Mutations in a minibinder designed against a YtzH-like protein

Target, a YtzH-like protein from Bacillaceae: MPLSTNDKLSLIKDLLRSHQSEHFLTRNEREQLTQLLSNLADETTLDSRISDTISQISSANYTDTLDAQAVNMWIEQL

Starting binder, 86 residues: EEEEEEEEEEEARERALRMLRRMIRAKRRLRRNGSPDVIASARTLVTEAFEVLRFLFPGNSELFRLITLLIIDILEILREVRRRRQ

A model of the two together, with the target as the first chain:
Amino acid sequence: MPLSTNDKLSLIKDLLRSHQSEHFLTRNEREQLTQLLSNLADETTLDSRISDTISQISSANYTDTLDAQAVNMWIEQL
Amino acid sequence: EEEEEEEEEEEARERALRMLRRMIRAKRRLRRNGSPDVIASARTLVTEAFEVLRFLFPGNSELFRLITLLIIDILEILREVRRRRQ
């Protein structure tokens, strides 16, 4: 059974909080984030604000350019 | 028999989800505080995570992969903490 939307968002927040604490994500953490974001990108029920936030996180994760200011903003927006 | 199998699959999925959330939190705790109590708790959690993986079906690949990646990360942190104590 797949994870619910709320489960995925909660896990994404937890990974972002790990970045807040460590100022980086490990290779495995980036893979986890990629998997969760990819699964969410296929969902049609996301609020447009959440969808925009997911897109921003996905872009930064793909290019490995997460920074503290953006991460703080995204956690608040989710 | 079929109904019993479906109930076991749901139960395993719920255990895996709870385990995944516990592991994420335990990893953060372990990185902040490498005390013996936190280390022992993390080792116990990894053992429990392997037990959860045994009961996941191939169709639960999303949870399997997420948990597997976390096991690897926690084991690496435990190895680093042990190295520092030498």
């Amino acid at each position: 059974m797949p994870l619910s939307t709320n489960d995925k968002l909660s896990l994404i927040k937890d990974l972002l909080r790990s970045h807040q604490s460590e100022h980086f994500l490990t290779r495995n953490e980036r893979e986890q984030l990629t998997q969760l974001l990819s699964n969410l990108a296929d969902e049609t029920t996301l609020d447009s604000r959440i969808s925009d936030t997911i897109s921003q996180i996905s872009s930064a994760n793909y290019t490995d350019t997460l920074d503290a200011q953006a991460v703080n903003m995204w956690i608040e927006q989710l | 028999e079929e109904e019993e199998e479906e109930e076991e699959e749901e139960e395993a999925r719920e255990r895996a989800l709870r385990m995944l959330r516990r592991m994420i939190r335990a990893k953060r705790r372990l990185r902040r505080n490498g005390s013996p109590d936190v280390i022992a708790s993390a080792r116990t959690l990894v053992t429990e995570a392997f037990e959860v993986l045994r009961f996941l079906f191939p169709g639960n690949s999303e949870l399997f992969r997420l948990i597997t990646l976390l096991i690897i990360d926690i084991l690496e942190i435990l190895r680093e903490v042990r190295r520092r104590r030498q």

The site is a largely helical surface between target Met1 and Asn39, mixing acidic, polar and hydrophobic side chains. All structures and binding changes described here are a model's predictions, not measurements. Mutations are in the binder, and each mutant is compared with the baseline, the best design so far.

The first mutant combines Arg65Asn and Leu69Gly in helix 3. The starting binder cannot be placed reliably on the target, so neither original residue has assignable contacts. The result is a predicted loss. Placement remains uncertain, though glycine may weaken the helix.

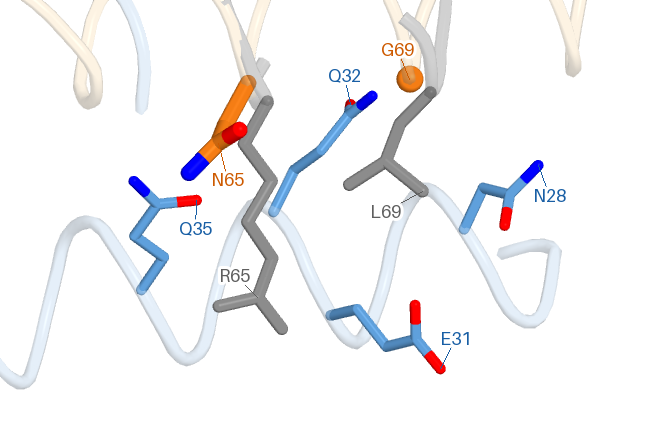
Arg65Asn and Leu69Gly near target Asn28, Glu31, Gln32 and Gln35, with old side chains gray, new ones orange and target residues blue. Here and below, any dashes link polar atoms that lie close in one sampled model; the text follows the consensus of the predictions, so the two can differ.

Leu20Ile and Arg21Asp alter helix 1, again with no known contacts to start from. Predicted binding falls, and no clear binding mode emerges. An aspartate could be unwelcome near the target's acidic residues.

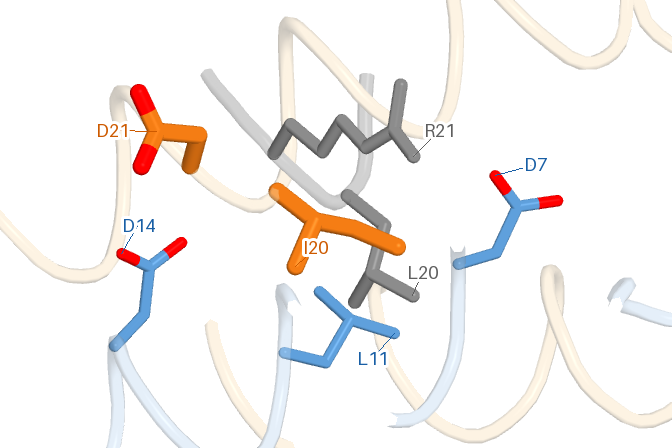
Leu20Ile and Arg21Asp near target Asp7, Leu11 and Asp14.

Arg13Lys in helix 1 is paired with Leu66His in helix 3, both at positions without established partners. The pair brings a large predicted gain and becomes the baseline. The binder now docks in a defined way: Lys13 lies against target Met1 and forms a salt bridge with target Asp7, while His66 hydrogen bonds to target Gln32 and contacts target Gln35 and Leu36. These polar pairings may anchor both helices, but their shares cannot be separated.

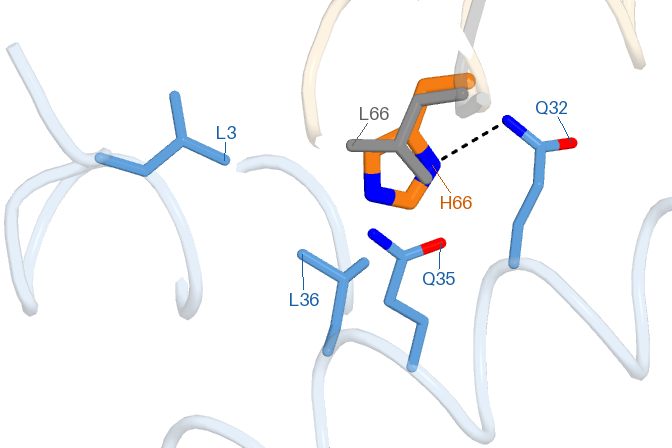
Leu66His with target Leu3, Gln32, Gln35 and Leu36.

Arg28Pro replaces a helix 1 residue resting against target Ser21. A large predicted loss follows, and the docking becomes uncertain again. Proline lacks a backbone amide hydrogen and can bend a helix, which this particular baseline may not accommodate.

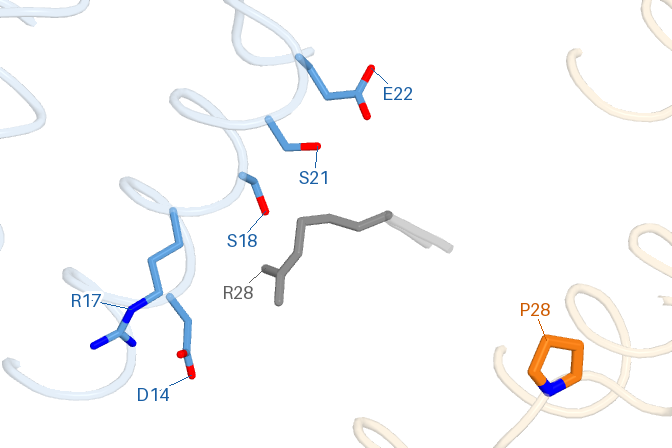
Arg28Pro, overlaid on the baseline's pose, near target Arg17, Ser21 and Glu22.

Asn60Asp changes a loop residue that touches target Met1 and hydrogen bonds to its backbone. This gives a predicted loss. Aspartate keeps the bond but not the wider contact, and binder Arg21 loses a hydrogen bond to target Ser10. Extra negative charge may suit this acidic target poorly.

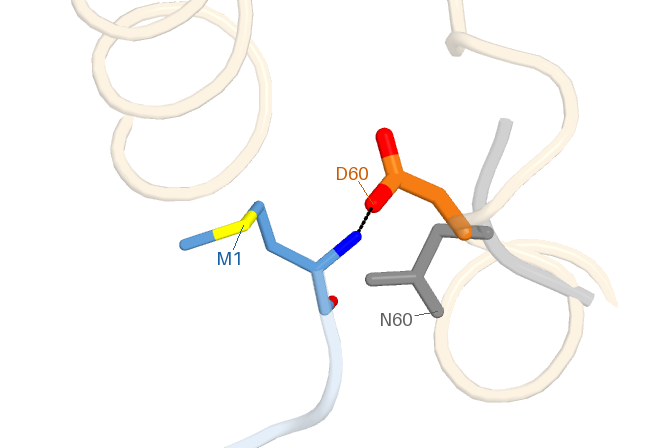
Asn60Asp beside target Met1.

Asn33Glu affects a helix 1 position with no persistent target contact, and Leu70Asn a helix 3 residue lying against target Gln32. Together they yield a predicted gain and are carried forward. Glu33 stays out of contact, Asn70 hydrogen bonds to target Gln32, and binder Arg65 gains a bond to target Gln35. Matching amide with amide plausibly helps, although Asn70 is not tested alone.

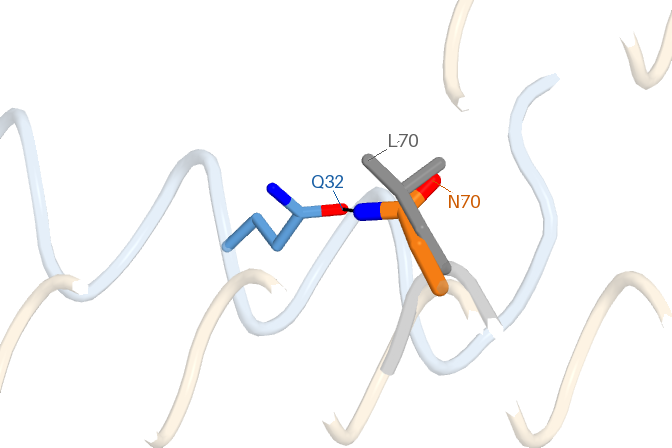
Leu70Asn beside target Gln32.

Leu20Ile, now by itself, changes a side chain that meets target Leu11. Predicted binding is essentially unchanged, so the baseline stands. Isoleucine only grazes target Leu11 and Gln32, suggesting that a close fit here is not critical.

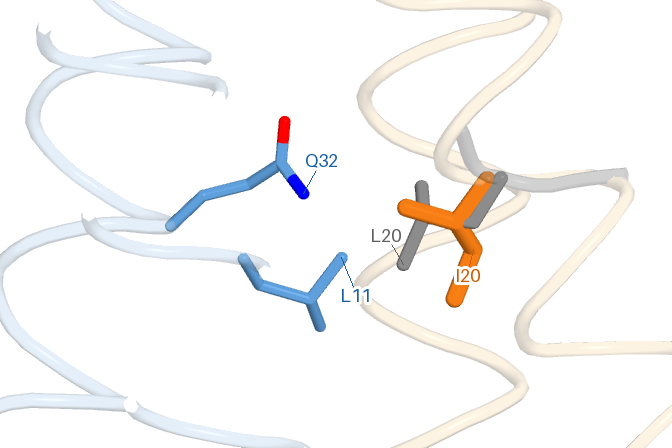
Leu20Ile with target Leu11 and Gln32.

Glu62Met replaces a helix 3 residue that contacts target Leu3 and hydrogen bonds to target Asn39. The model predicts a gain, and methionine is retained. It lies along target Gln35 and Asn39, while binder Arg31 gains a salt bridge to target Glu22 and binder Glu9 and Glu10 reach target Met1. The benefit may come from this wider adjustment as much as from the flexible, uncharged side chain itself.

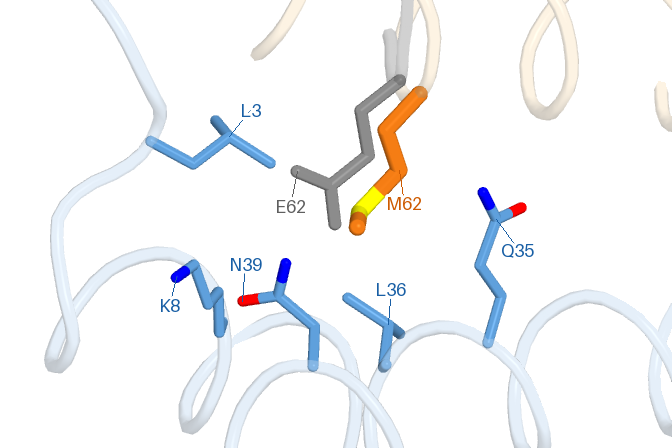
Glu62Met with target Leu3, Gln35, Leu36 and Asn39.

Glu9Leu, Leu17Val and Arg28Pro come together in helix 1. Beforehand, Glu9 contacts target Met1 and bonds to its backbone, Leu17 touches target Asp7 and Leu11, and Arg28 bonds to target Ser21 and touches target Glu22. The outcome is a predicted gain, and all three enter the baseline. Leu9 offers target Met1 a hydrophobic partner, Val17 keeps the contact with target Asp7, and Pro28 sits against target Glu22. Given its earlier failure, the effect of proline apparently depends on the surrounding sequence, and it may be merely tolerated here.

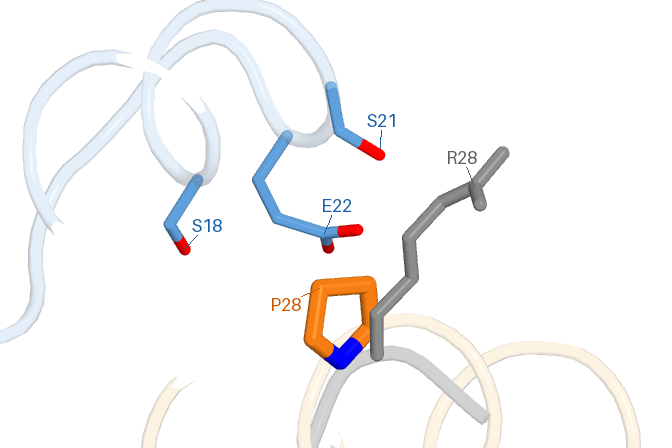
Arg28Pro with target Ser18, Ser21 and Glu22.

Arg32Gln is combined with Ile72Val. Arg32, in helix 1, hydrogen bonds to target Ser21 and forms a salt bridge with target Glu22; Ile72, in helix 3, just brushes target Asn28. There is no appreciable predicted change, and neither is kept. Gln32 of the binder retains a bond to the serine, and Val72 remains marginal. The salt bridge seems dispensable, perhaps because binder Arg31 pairs with the same glutamate.

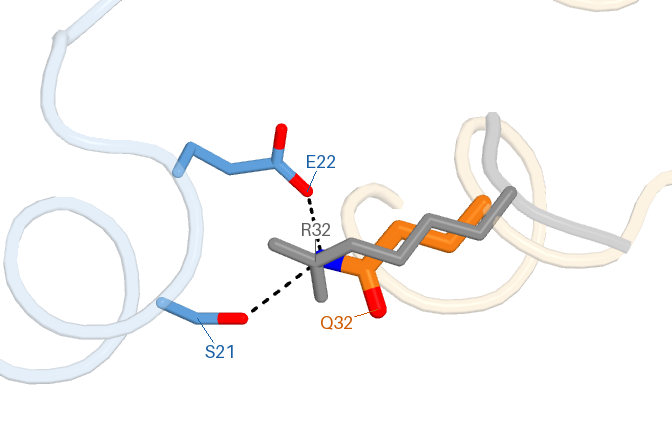
Arg32Gln with target Ser21 and Glu22.

Leu63Met alters a helix 3 contact with target Leu3. The prediction stays level, and the baseline is unchanged. Methionine makes the same contact, so either hydrophobic side chain appears adequate.

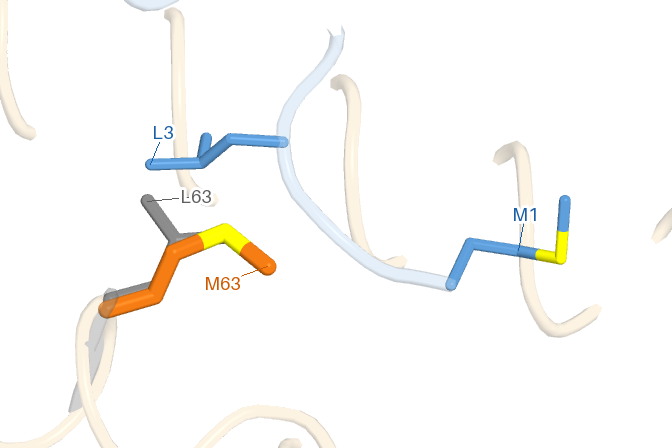
Leu63Met with target Met1 and Leu3.

Arg32Ala and Arg65Asp replace the arginine bonded to target Ser21 and Glu22 and a helix 3 arginine that pairs with target Glu31. The mutant is predicted to bind about as well as the baseline and is not adopted. Neither new residue holds a lasting contact, while binder Met62 and His66 settle against target Gln35. The lost salt bridges may contribute little, as is common for those exposed to water.

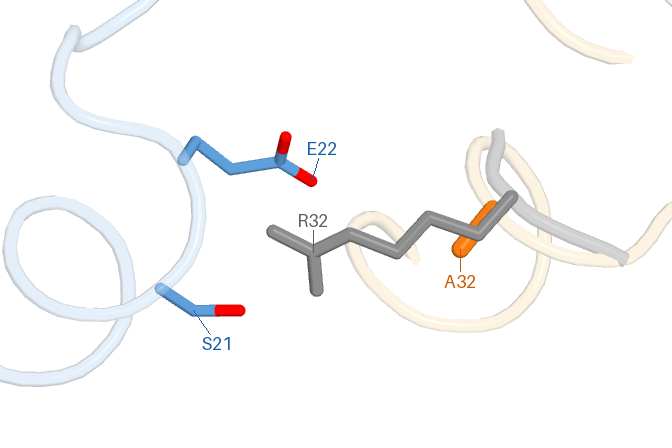
Arg32Ala with target Ser21 and Glu22.

Val17Leu, Arg21Trp and Met62Ser change residues that respectively touch target Asp7, form a salt bridge with target Asp14 near target Arg17, and contact target Leu3 and Asn39. The predicted loss is large. Leu17 additionally reaches target Leu3, but Trp21 hardly meets target Asp14 and Ser62 hardly meets target Leu3. Losing the charge pair and shortening residue 62 are both plausible causes.

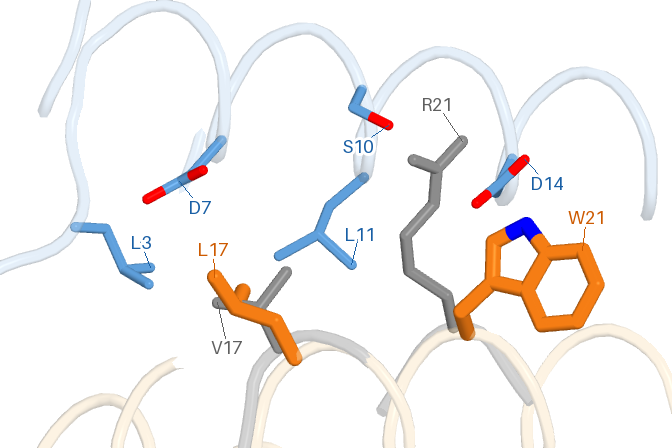
Val17Leu and Arg21Trp with target Leu3, Asp7, Leu11 and Asp14.

Phe50Ile in helix 2 and Ser61Pro in helix 3 affect residues without regular target contacts; the accompanying Met62Glu changes the partner of target Leu3 and Asn39. The combination is neutral in the prediction and is set aside. Ile50 and Pro61 stay off the target, and Glu62 touches target Leu3 and again bonds to target Asn39. Methionine's earlier advantage may depend on context or be offset by the other mutations.

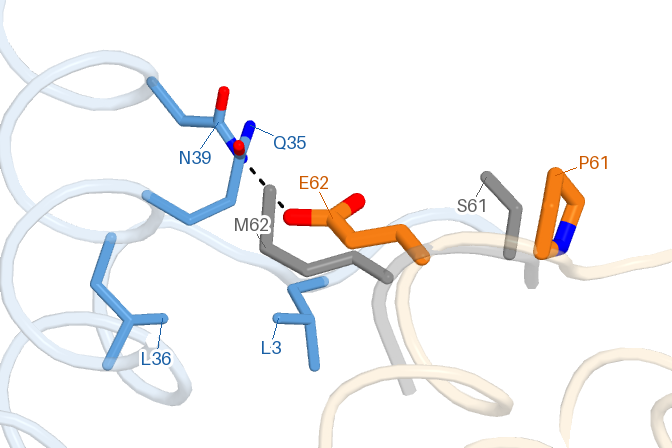
Met62Glu and Ser61Pro near target Leu3, Gln35, Leu36 and Asn39.

Lys27Tyr and Pro28Arg replace helix 1 neighbours, one in a salt bridge with target Glu29 and the other against target Glu22. They produce a predicted loss. Tyr27 contacts target Thr26 and Glu29 without a charge pair, Arg28 meets target Arg17 and Ser21, and binder Arg32 loses its bonds. Since Arg32 appears dispensable, the missing lysine charge or the meeting of like-charged arginines is a likelier explanation.

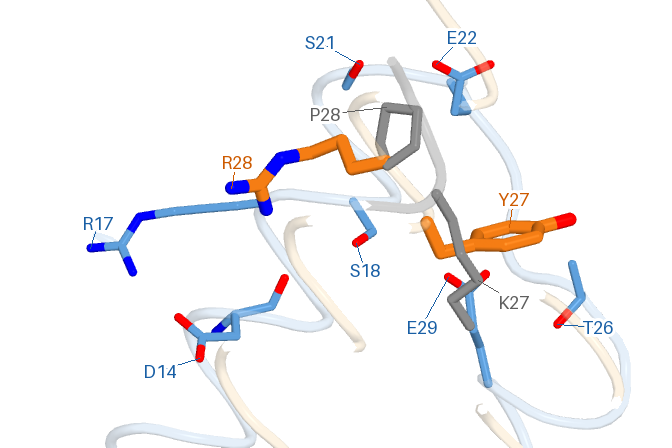
Lys27Tyr and Pro28Arg with target Arg17, Ser21, Glu22, Thr26 and Glu29.

Ile24Gln changes a helix 1 residue nestled against target Asp14 and Leu15, and Asp73Glu a helix 3 residue hydrogen bonded to target Thr26 and Asn28, close to target Glu29. Predicted binding drops sharply, and the mutant cannot be docked with confidence. Glutamine may spoil a hydrophobic contact, or the longer glutamate may overshoot its bonding partners.

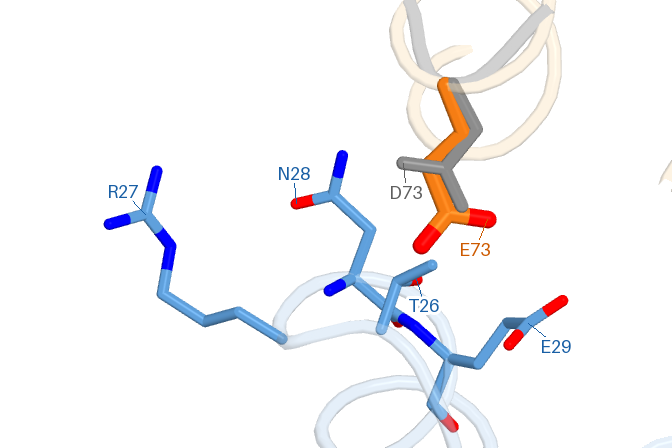
Asp73Glu, overlaid on the baseline's pose, near target Thr26, Asn28 and Glu29.

Ile24Val shortens the residue against target Asp14 and Leu15, while Arg31Leu replaces a helix 1 side chain that pairs with target Glu22 and lies on target Phe24. A predicted loss results. Val24 keeps its partners, whereas Leu31 only touches the glutamate. The missing salt bridge and aromatic contact may be responsible, though a looser fit of valine could contribute.

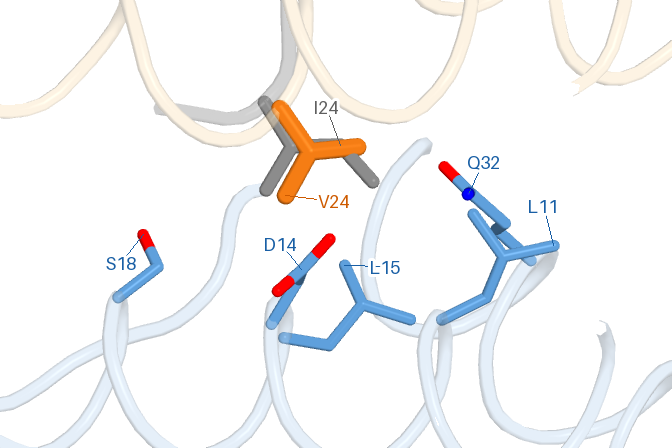
Ile24Val with target Leu11, Asp14 and Leu15.

Val17Ile, Arg21Pro and Arg31Lys change the residues facing target Asp7, target Asp14, and target Glu22 and Phe24, respectively. This mutant shows a large predicted loss. Ile17 adds contact with target Leu3, but Pro21 touches target Asp14 without a salt bridge, and Lys31 only skims target Phe24. Binder Lys13 also loses its bridge to target Asp7. Broken charge pairs and a helix distorted by proline could both matter.

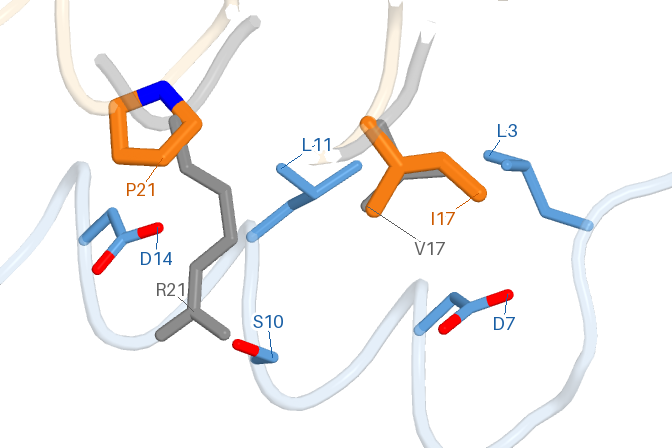
Val17Ile and Arg21Pro with target Leu3, Asp7, Leu11 and Asp14.

The best design is therefore the baseline established by Glu9Leu, Leu17Val and Arg28Pro, which also carries Arg13Lys, Asn33Glu, Glu62Met, Leu66His and Leu70Asn. It has a confidently modelled interface and a large predicted gain over the start.

Final binder: EEEEEEEELEEAKERAVRMLRRMIRAKPRLRREGSPDVIASARTLVTEAFEVLRFLFPGNSMLFRHITLNIIDILEILREVRRRRQ

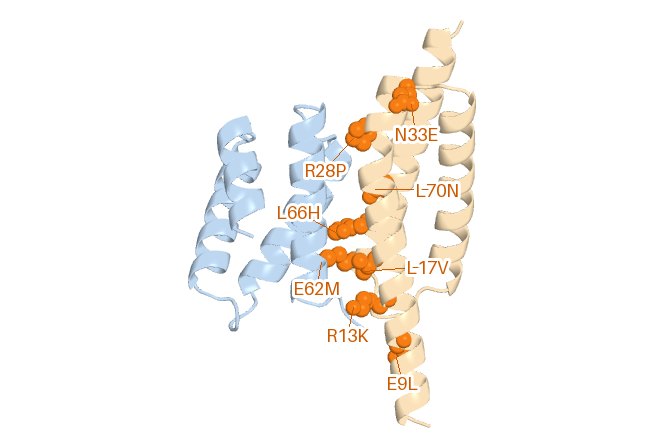
The final complex, with the target pale blue, the binder pale orange and side chains that differ from the start as orange spheres.

The predictions favor a binder that engages this target with two helices. Helix 1 supplies positive charges: Lys13 for target Asp7, Arg21 and Arg25 for target Asp14, Lys27 for target Glu29, and Arg31 for target Glu22. Its hydrophobic Leu9, Leu20 and Ile24 cover target Met1, Leu11 and Leu15. Helix 3 offers leucine or methionine at position 63 to target Leu3, a long side chain at 62 to target Asn39, and compact hydrogen bonding residues elsewhere: His66 and Asn70 for target Gln35 and Gln32, and Asp73 for target Thr26 and Asn28.

Arg32 and Arg65 appear replaceable despite their salt bridges. The predictions disfavor aspartate at position 60 and mutants that replace Arg21, Ile24, Lys27, Arg31 or Asp73, although those five are changed only alongside other residues. Proline within helix 1 is risky, and is accepted at position 28 in only one of the two backgrounds where it is introduced.